A binder for this site on a KTSC domain-containing protein from a Bacillota bacterium faces mixed chemistry. The target's strands and loops present methionine and aromatic rings alongside arginines, lysines and acidic groups, so covering the greasy surface also means accommodating charges. The binder here is a nanobody, and both chains are numbered sequentially rather than by an antibody scheme. All structures and outcomes below are a model's predictions, plausible but untested by experiment.

Target sequence: MNVMYSVEDFFVRIRQDAGKLKVTVWNSVGDKVVSDYVSAASLDKVWNNISKASSEAVVESIKERMK

Starting binder: DVQLVESGGGLVQAGGSLRLSCAASGFTFSDFNMYWGRQAPGKGREWVSGITSDGDSTAYASSVKGRFTISRDNAKNTLYLQMNNLKPEDTALYYCVKPKTPDDGGDDPNASDRYWGQGTQVTVSS

The predicted pose of the binder on its target:
Amino acid sequence: MNVMYSVEDFFVRIRQDAGKLKVTVWNSVGDKVVSDYVSAASLDKVWNNISKASSEAVVESIKERMK
Amino acid sequence: DVQLVESGGGLVQAGGSLRLSCAASGFTFSDFNMYWGRQAPGKGREWVSGITSDGDSTAYASSVKGRFTISRDNAKNTLYLQMNNLKPEDTALYYCVKPKTPDDGGDDPNASDRYWGQGTQVTVSS
Repeated sequence: MNVMYSVEDFFVRIRQDAGKLKVTVWNSVGDKVVSDYVSAASLDKVWNNISKASSEAVVESIKERMK
Repeated sequence: DVQLVESGGGLVQAGGSLRLSCAASGFTFSDFNMYWGRQAPGKGREWVSGITSDGDSTAYASSVKGRFTISRDNAKNTLYLQMNNLKPEDTALYYCVKPKTPDDGGDDPNASDRYWGQGTQVTVSS
């Protein structure tokens, strides 16, 4: 998977890397607010950090693409 | 030396079209995701659009989606932005952006981990 899309005013890039997903998120002014690895086994703390740095809609969009 | 040179800006009436180009040199263009940004006078920067290194995936700011199309020609080392149905609020300096690495700058949390062109001015009159 190597995809790029937007959610609200956030830009999201997801890339497959060695059995995990590398997720990068930028805000509307181009600041990188998320750069992290996620998987189906990621703890709620990881998802909460992503949500706080961006939004719950961004987290939901990533989880939908993991299916 | 990384160089990014934008062109194609100008003065256009609302509803008109322009095509921007960004000529890239000093790096392997086809390895990098590329982006367009803009900055209106007296305002902060705004991301406009992005495209993956192979051109297969694109993203747009909600304010331009359906009107702007990002594309690239890796054989010519050139990034494009086709702008249709232009509005006065599209008036800005437009610049292309290269991330520092093919991995979009790794874990760097700031904008200094990217290369910016000098920009090309787009002015849309009502």

At the start, binder Y35, W47 and A59 cover the target's M4, F11 and W26, while aspartates in CDR3 pair with target R13, R15 and K22. Each variant is made from the running best, initially this design, and compared with it.

Problem: Is the variant with G105S and D108L, both in CDR3, predicted to bind worse than the running best?

Solution: Yes, worse, so it is set aside. Position 105 only grazes target K32 either way, while L108 gains contact with target W26. However, binder Y35 loses that ring, D103 loses its salt bridge to target K22, and D104 its backbone hydrogen bond to K32. The new hydrophobic contact may come at the expense of existing ones.

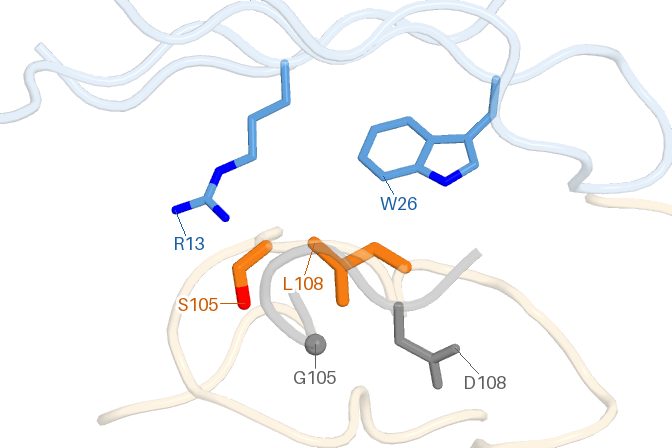
D108L and G105S near target R13 and W26, with the old binder laid onto the new pose, old side chains gray, new ones orange and target residues blue. In every panel, a dashed line is a polar contact in that particular model; the description keeps to bonds found in a majority of the models.

Problem: For D107P with P109N in CDR3, which way does predicted binding move?

Solution: Downward, and the starting design stays. P107 gives up the aspartate's bonds to target K22 and S35 and lies against F11 and W26, while N109 hydrogen-bonds to the backbone of target V29 and G30. The binder shifts, and its Y35 and W47 both leave target W26. Relocating a proline probably reshapes the loop.

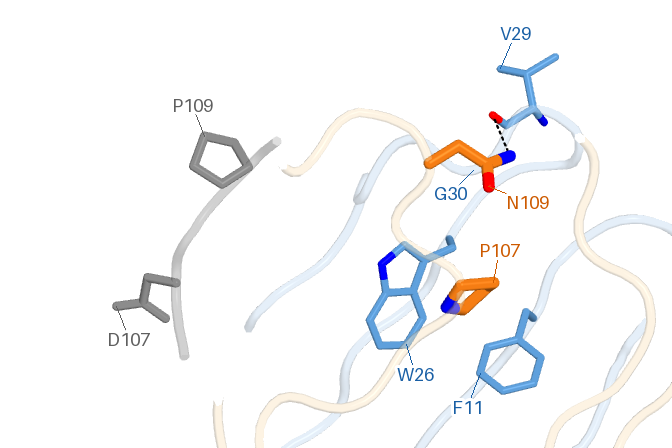
D107P and P109N with target F11, W26, V29 and G30, the old binder laid onto the new pose.

Problem: How would you rate S57K in CDR2 with D107E in CDR3: helps, hurts or neutral?

Solution: The pair hurts predicted binding badly and is dropped. Binder S57 rested against target V3 and hydrogen-bonded to the backbone of M4, while D107 bonded to target K22 and S35. Longer side chains may not fit these short-range interactions, but the model cannot place the variant reliably, so the cause is uncertain.

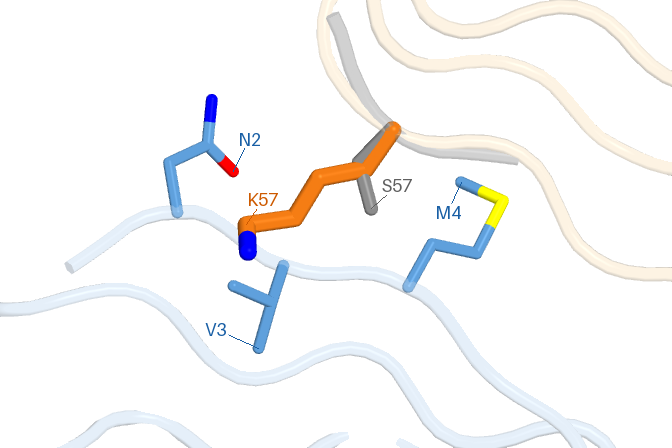
S57K beside target N2, V3 and M4, with the variant laid onto the earlier design's pose.

Problem: Do N33D in CDR1 and P109E in CDR3 affect how the binder holds the target?

Solution: They seem to: predicted binding improves, and this becomes the running best. Binder D33 keeps the asparagine's contact with target M4 and adds a salt bridge to R13, while E109, like the proline, merely brushes target K32. Adding charge without bulk beside an arginine is the likelier explanation, though the changes are not separated. The gain comes despite binder D103 losing its bridge to target K22.

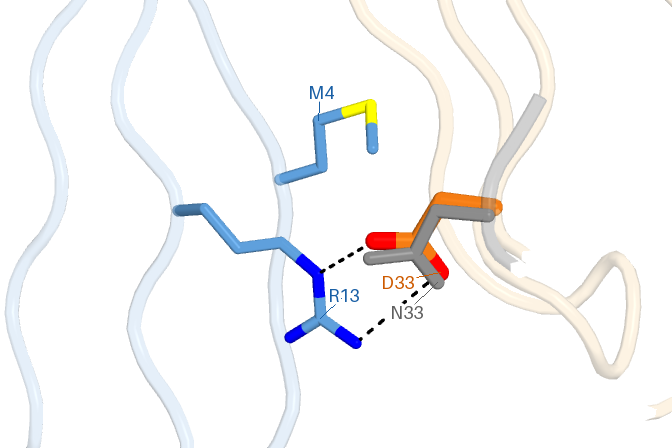
N33D with target M4 and R13.

Problem: Is the variant with G105S and N110T in CDR3 expected to bind worse than the running best?

Solution: No, they are comparable, and neither change is kept. Position 105 stays at the fringe, now near target R15 and K22, and T110 loses a faint contact with target G30. This tolerance of serine hints that D108L was the costlier half of the first variant, although the background now differs.

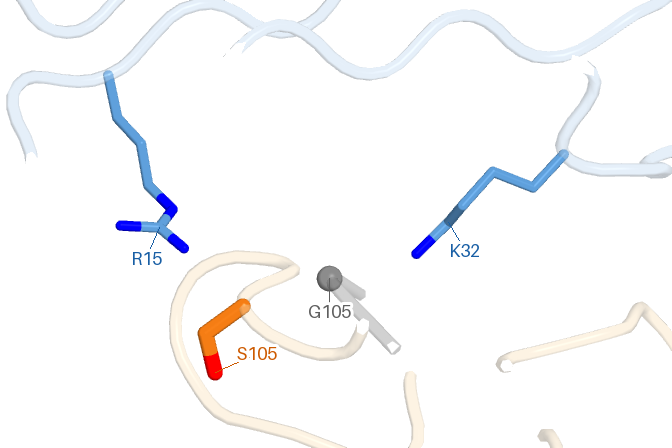
G105S near target R15 and K32.

Problem: With G50A and S57G in CDR2, what is the direction of any change in modelled binding?

Solution: Binding deteriorates, so the running best stands. The added methyl of A50 reaches target M4 and F11, but binder Y35 loses M4. G57 gives up the serine's contact with target V3 and its hydrogen bond to the M4 backbone. Crowding at 50, lost anchoring at 57, or both could be responsible.

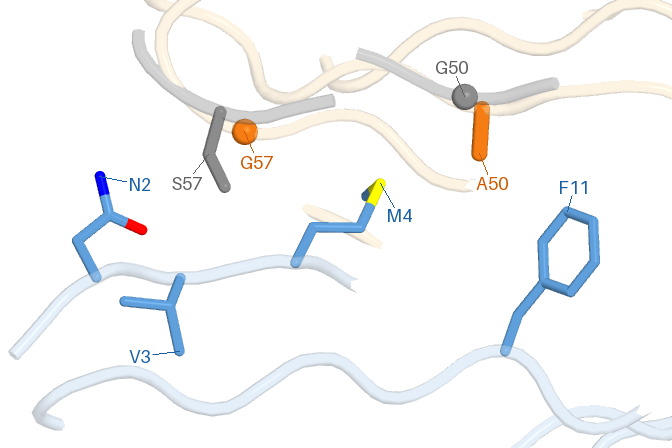
S57G and G50A with target N2, V3, M4 and F11.

Problem: Does A59W in CDR2 with A111S in CDR3 help, hurt or make no difference?

Solution: It hurts greatly in the prediction and is discarded. Binder A59 was nestled against target M4, Y5 and F11, and A111 against G30. No trustworthy arrangement emerges for the variant, but a tryptophan plausibly overfills a space that suits a methyl group.

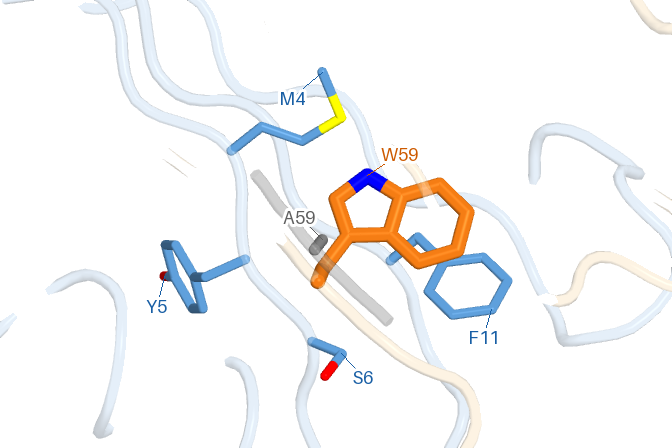
A59W with target M4, Y5, S6 and F11.

Problem: Can you tell whether T58S in CDR2 and R114Y in CDR3 affect binding?

Solution: Computed binding improves, and both are carried forward. Position 58 skims target M4 and Y5 as before. Where R114 leaned on target W26, Y114 hydrogen-bonds to it, and binder D33 gains a salt bridge to target R15. Tyrosine offers a polar tip and removes a positive charge facing a rather basic surface, either of which may contribute.

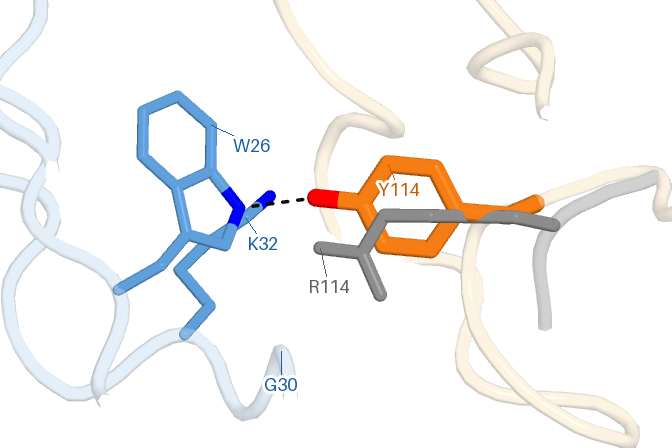
R114Y with target W26, G30 and K32.

Problem: Is the variant with S58T in CDR2 and Y114D in CDR3 predicted to be the poorer binder?

Solution: Yes, and it is not kept. Threonine restores the earlier residue at 58, with the same faint contacts. D114 loses the hydrogen bond to target W26, and binder D104 also leaves that ring. Since tyrosine outperforms both arginine and aspartate in designs compared this way, its reach to W26 may matter, though position 58 changes each time too.

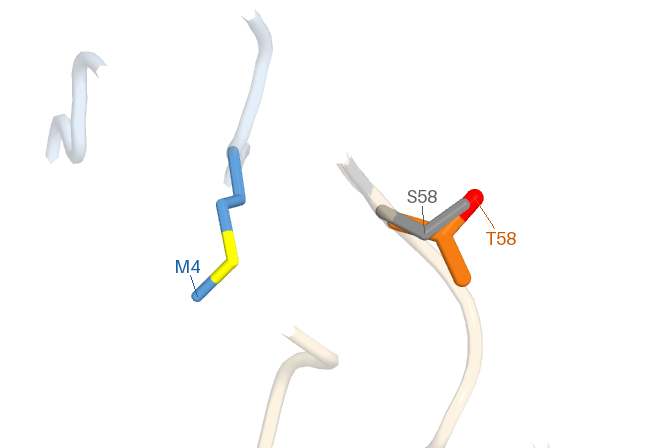
S58T beside target M4.

Problem: Where do D54P and A59V, both in CDR2, take predicted binding?

Solution: Sharply downward, leaving the running best in place. P54 cannot make the aspartate's hydrogen bond to target N2. V59 meets the same target residues as alanine, M4, Y5, S6 and F11, while binder S57 loses target V3. Proline may distort the loop, or the branched valine may push the surfaces apart.

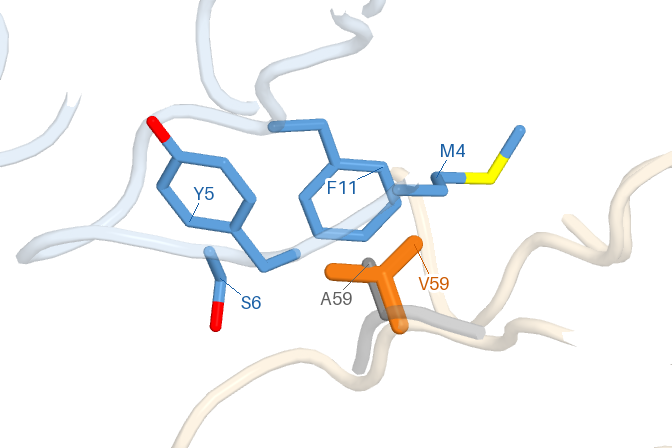
A59V with target M4, Y5, S6 and F11.

Problem: How does G50Y in CDR2 with D104Y in CDR3 rate: helpful, harmful or neutral?

Solution: Very harmful to modelled binding, so both are dropped. Binder G50 lay just within reach of target M4 and F11, and D104 engaged target R15, W26 and the K32 backbone or side chain through its own backbone hydrogen bond. The variant's placement is too uncertain to read, but one ring may crowd the centre while the other removes a useful charge.

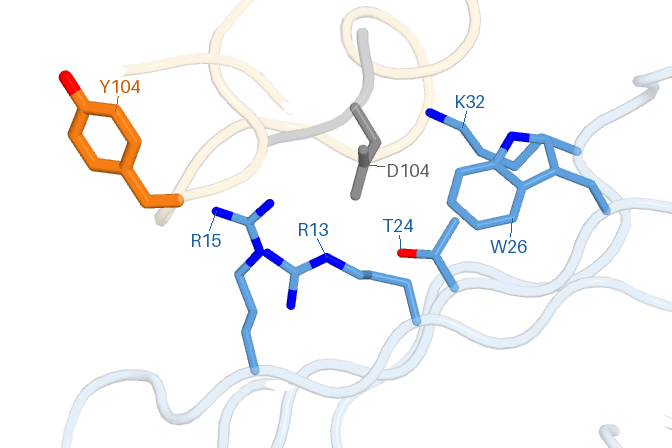
D104Y near target R13, R15, T24, W26 and K32, with the variant laid onto the earlier design's pose.

Problem: Do S58F in CDR2 and D113E in CDR3 alter binding?

Solution: They don't appear to in the model, and the running best is unchanged. F58 forms a hydrogen bond with target M4, but between backbones, which needs no aromatic ring. Position 113 has no lasting contact with either acid. Room for phenylalanine suggests that side chain 58 points away from the tight interface.

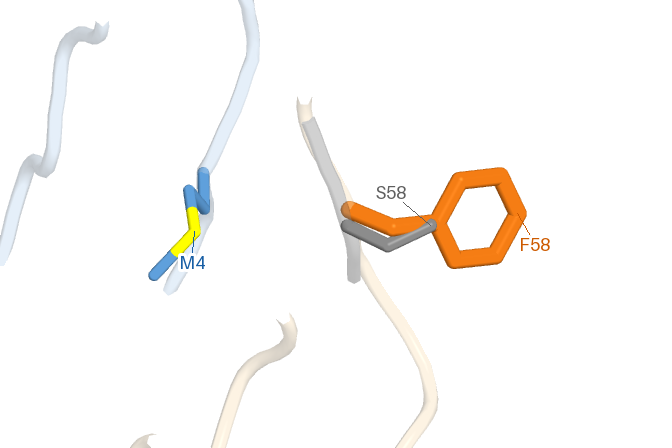
S58F beside target M4.

Problem: Is the variant with D33N in CDR1 and S58T in CDR2 expected to bind worse than the running best?

Solution: Yes, far worse, so D33 and S58 stay. N33 still touches target M4 but loses the salt bridges to R13 and R15, and binder P102 and D104 also let go of R15. Position 58 remains marginal. Because asparagine and aspartate are nearly the same shape, this points to the charge at 33, although S58T may share the cost.

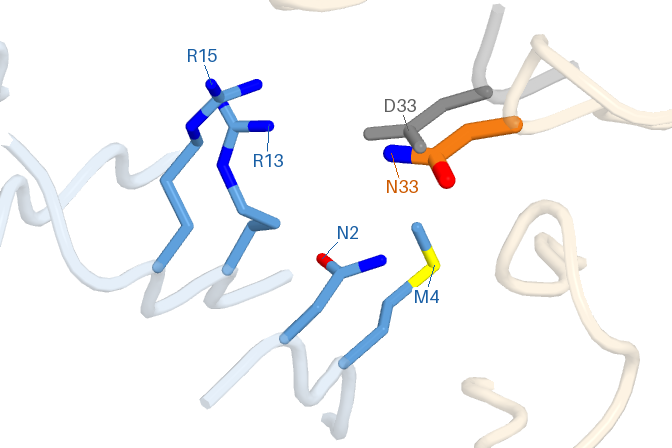
D33N with target N2, M4, R13 and R15.

Problem: For Y35S in CDR1 with S58G in CDR2, in which direction does computed binding go, if any?

Solution: Downward, and the variant is set aside. Binder Y35 spanned target M4 and W26, whereas serine reaches neither. G58 keeps only the same light touch on target M4 and Y5. Removing the ring probably leaves a gap over the hydrophobic patch, though glycine could also loosen its strand.

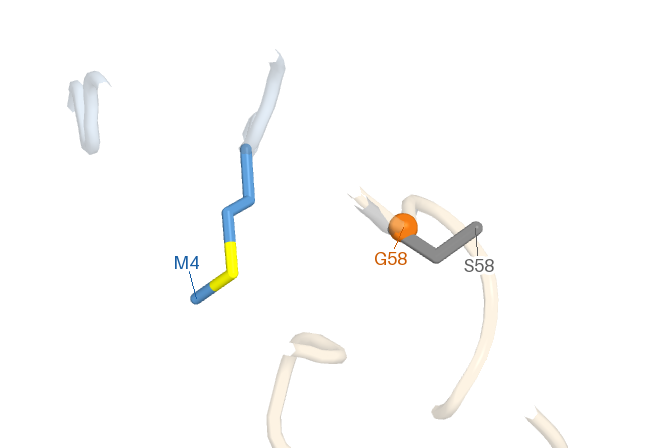
S58G beside target M4.

Problem: Do G106D and D108I in CDR3 help, hurt or come out neutral?

Solution: Neutral in the prediction, so they are not adopted. D106 trades the glycine's backbone hydrogen bond with target K32 for one with S35 and adds a salt bridge to K22. I108 settles against target V33, V34 and S35, where aspartate had no regular partner. The contacts do not explain why these additions bring no gain.

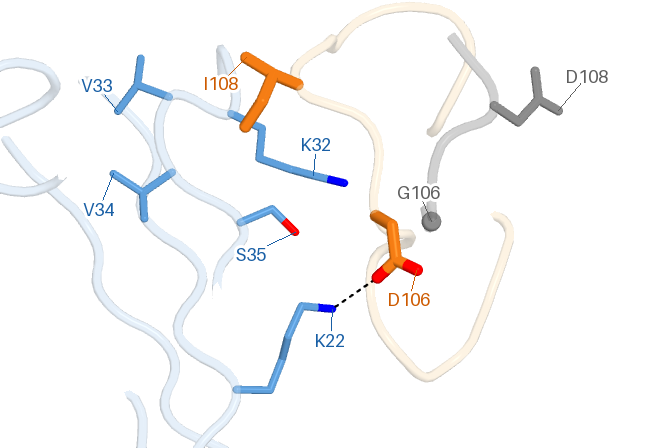
G106D and D108I with target K22, K32, V33, V34 and S35.

Problem: Is binding affected by F32Y in CDR1 and T101Y in CDR3?

Solution: Apparently not, as predicted binding is about the same, and the running best remains. Neither position makes lasting contact with the target before or after, so the new hydroxyl groups presumably have no partner there.

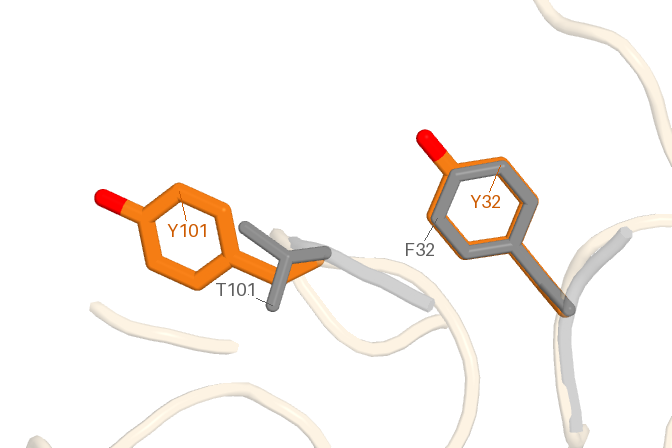
F32Y and T101Y, with no target residue close enough to be drawn.

Problem: Is the variant with T52I in CDR2 and D107R in CDR3 predicted to bind worse than the running best?

Solution: No, better, and it becomes the running best. I52 keeps the threonine's contacts with target M4 and R13 and extends to N2, offering more nonpolar surface beside the methionine. Binder D107 had by now lost its early partners. R107 lies along target S35, hydrogen-bonds to its backbone and forms a salt bridge with D36. Both changes make chemical sense, and neither can claim the gain alone.

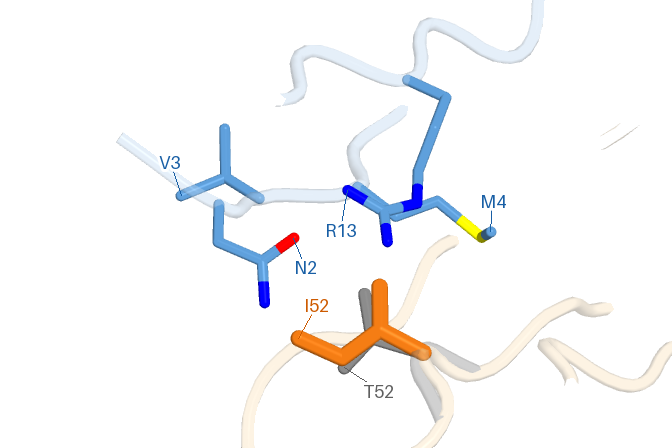
T52I with target N2, V3, M4 and R13.

Problem: Which way do I51T in CDR2 and G105R in CDR3 move expected binding?

Solution: Downward, so neither is kept. Position 51 barely reaches target M4 in either form. R105 loses the glycine's backbone hydrogen bond to target K22, and binder D104 loses its hold on target W26 and K32. Serine was tolerated at 105 earlier, so arginine's bulk or its charge near target R15 and K22 is a plausible cause. T51 could also weaken the binder's own core.

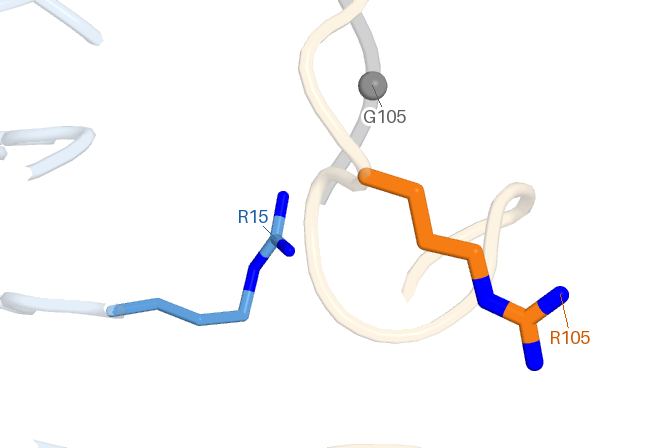
G105R near target R15, with the old binder laid onto the new pose.

Problem: How would you rate G50Y in CDR2 with E109T in CDR3?

Solution: It hurts predicted binding severely and is dropped. Y50 presses against target M4, F11 and W26, far more than glycine did, but binder D33 and Y35 lose M4 and W47 loses W26. T109 gives up only a glancing contact with target K32. The ring seems to displace its neighbours, which fits the poorer outcome of every variant that enlarges position 50.

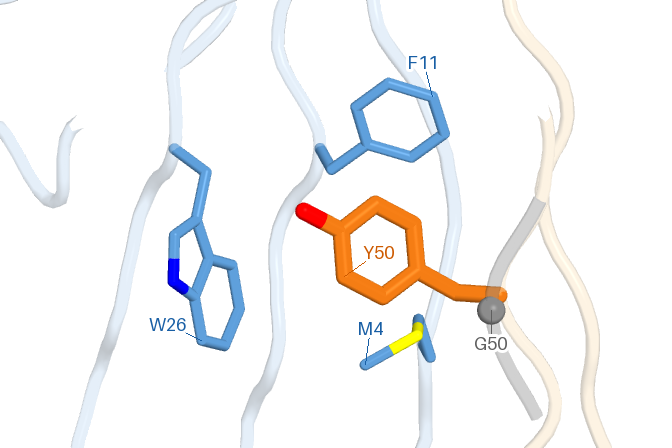
G50Y with target M4, F11 and W26.

The best design overall carries N33D, T52I, T58S, D107R, P109E and R114Y. It is predicted to bind far better than the starting design, with a confidently modelled interface.

Final binder: DVQLVESGGGLVQAGGSLRLSCAASGFTFSDFDMYWGRQAPGKGREWVSGIISDGDSSAYASSVKGRFTISRDNAKNTLYLQMNNLKPEDTALYYCVKPKTPDDGGRDENASDYYWGQGTQVTVSS

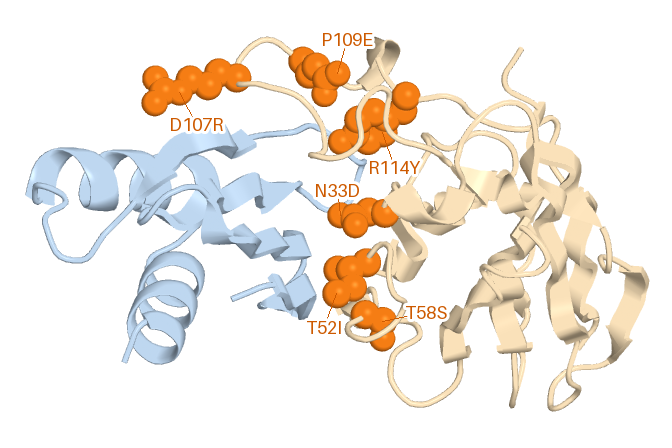
The whole final complex, with the target pale blue, the binder pale orange and side chains that differ from the start shown as orange spheres.

For this target, the predictions favor covering M4, F11 and W26 with the binder's aromatic Y35 and W47, supported by a nonpolar I52 and a Y114 that hydrogen-bonds to W26. They favor small residues where the surfaces come close: glycine at binder position 50, alanine at 59, and serine at 57 to bond with the target's M4 backbone. Charges do best when matched locally, with binder D33 facing target R13 and binder R107 reaching target D36, while D104 and G105 hold CDR3 against target W26, K32 and K22.

The predictions argue against bulk at binder positions 50, 57 and 59, neutralizing D33, shrinking Y35, placing arginine at 105, and introducing proline at 54 or 107. Positions 32, 58, 101 and 113 appear more tolerant. Because the changes come in pairs, each of these preferences is an inference, but the recurring pattern is that a new contact does not pay when it displaces those already covering the target's hydrophobic patch.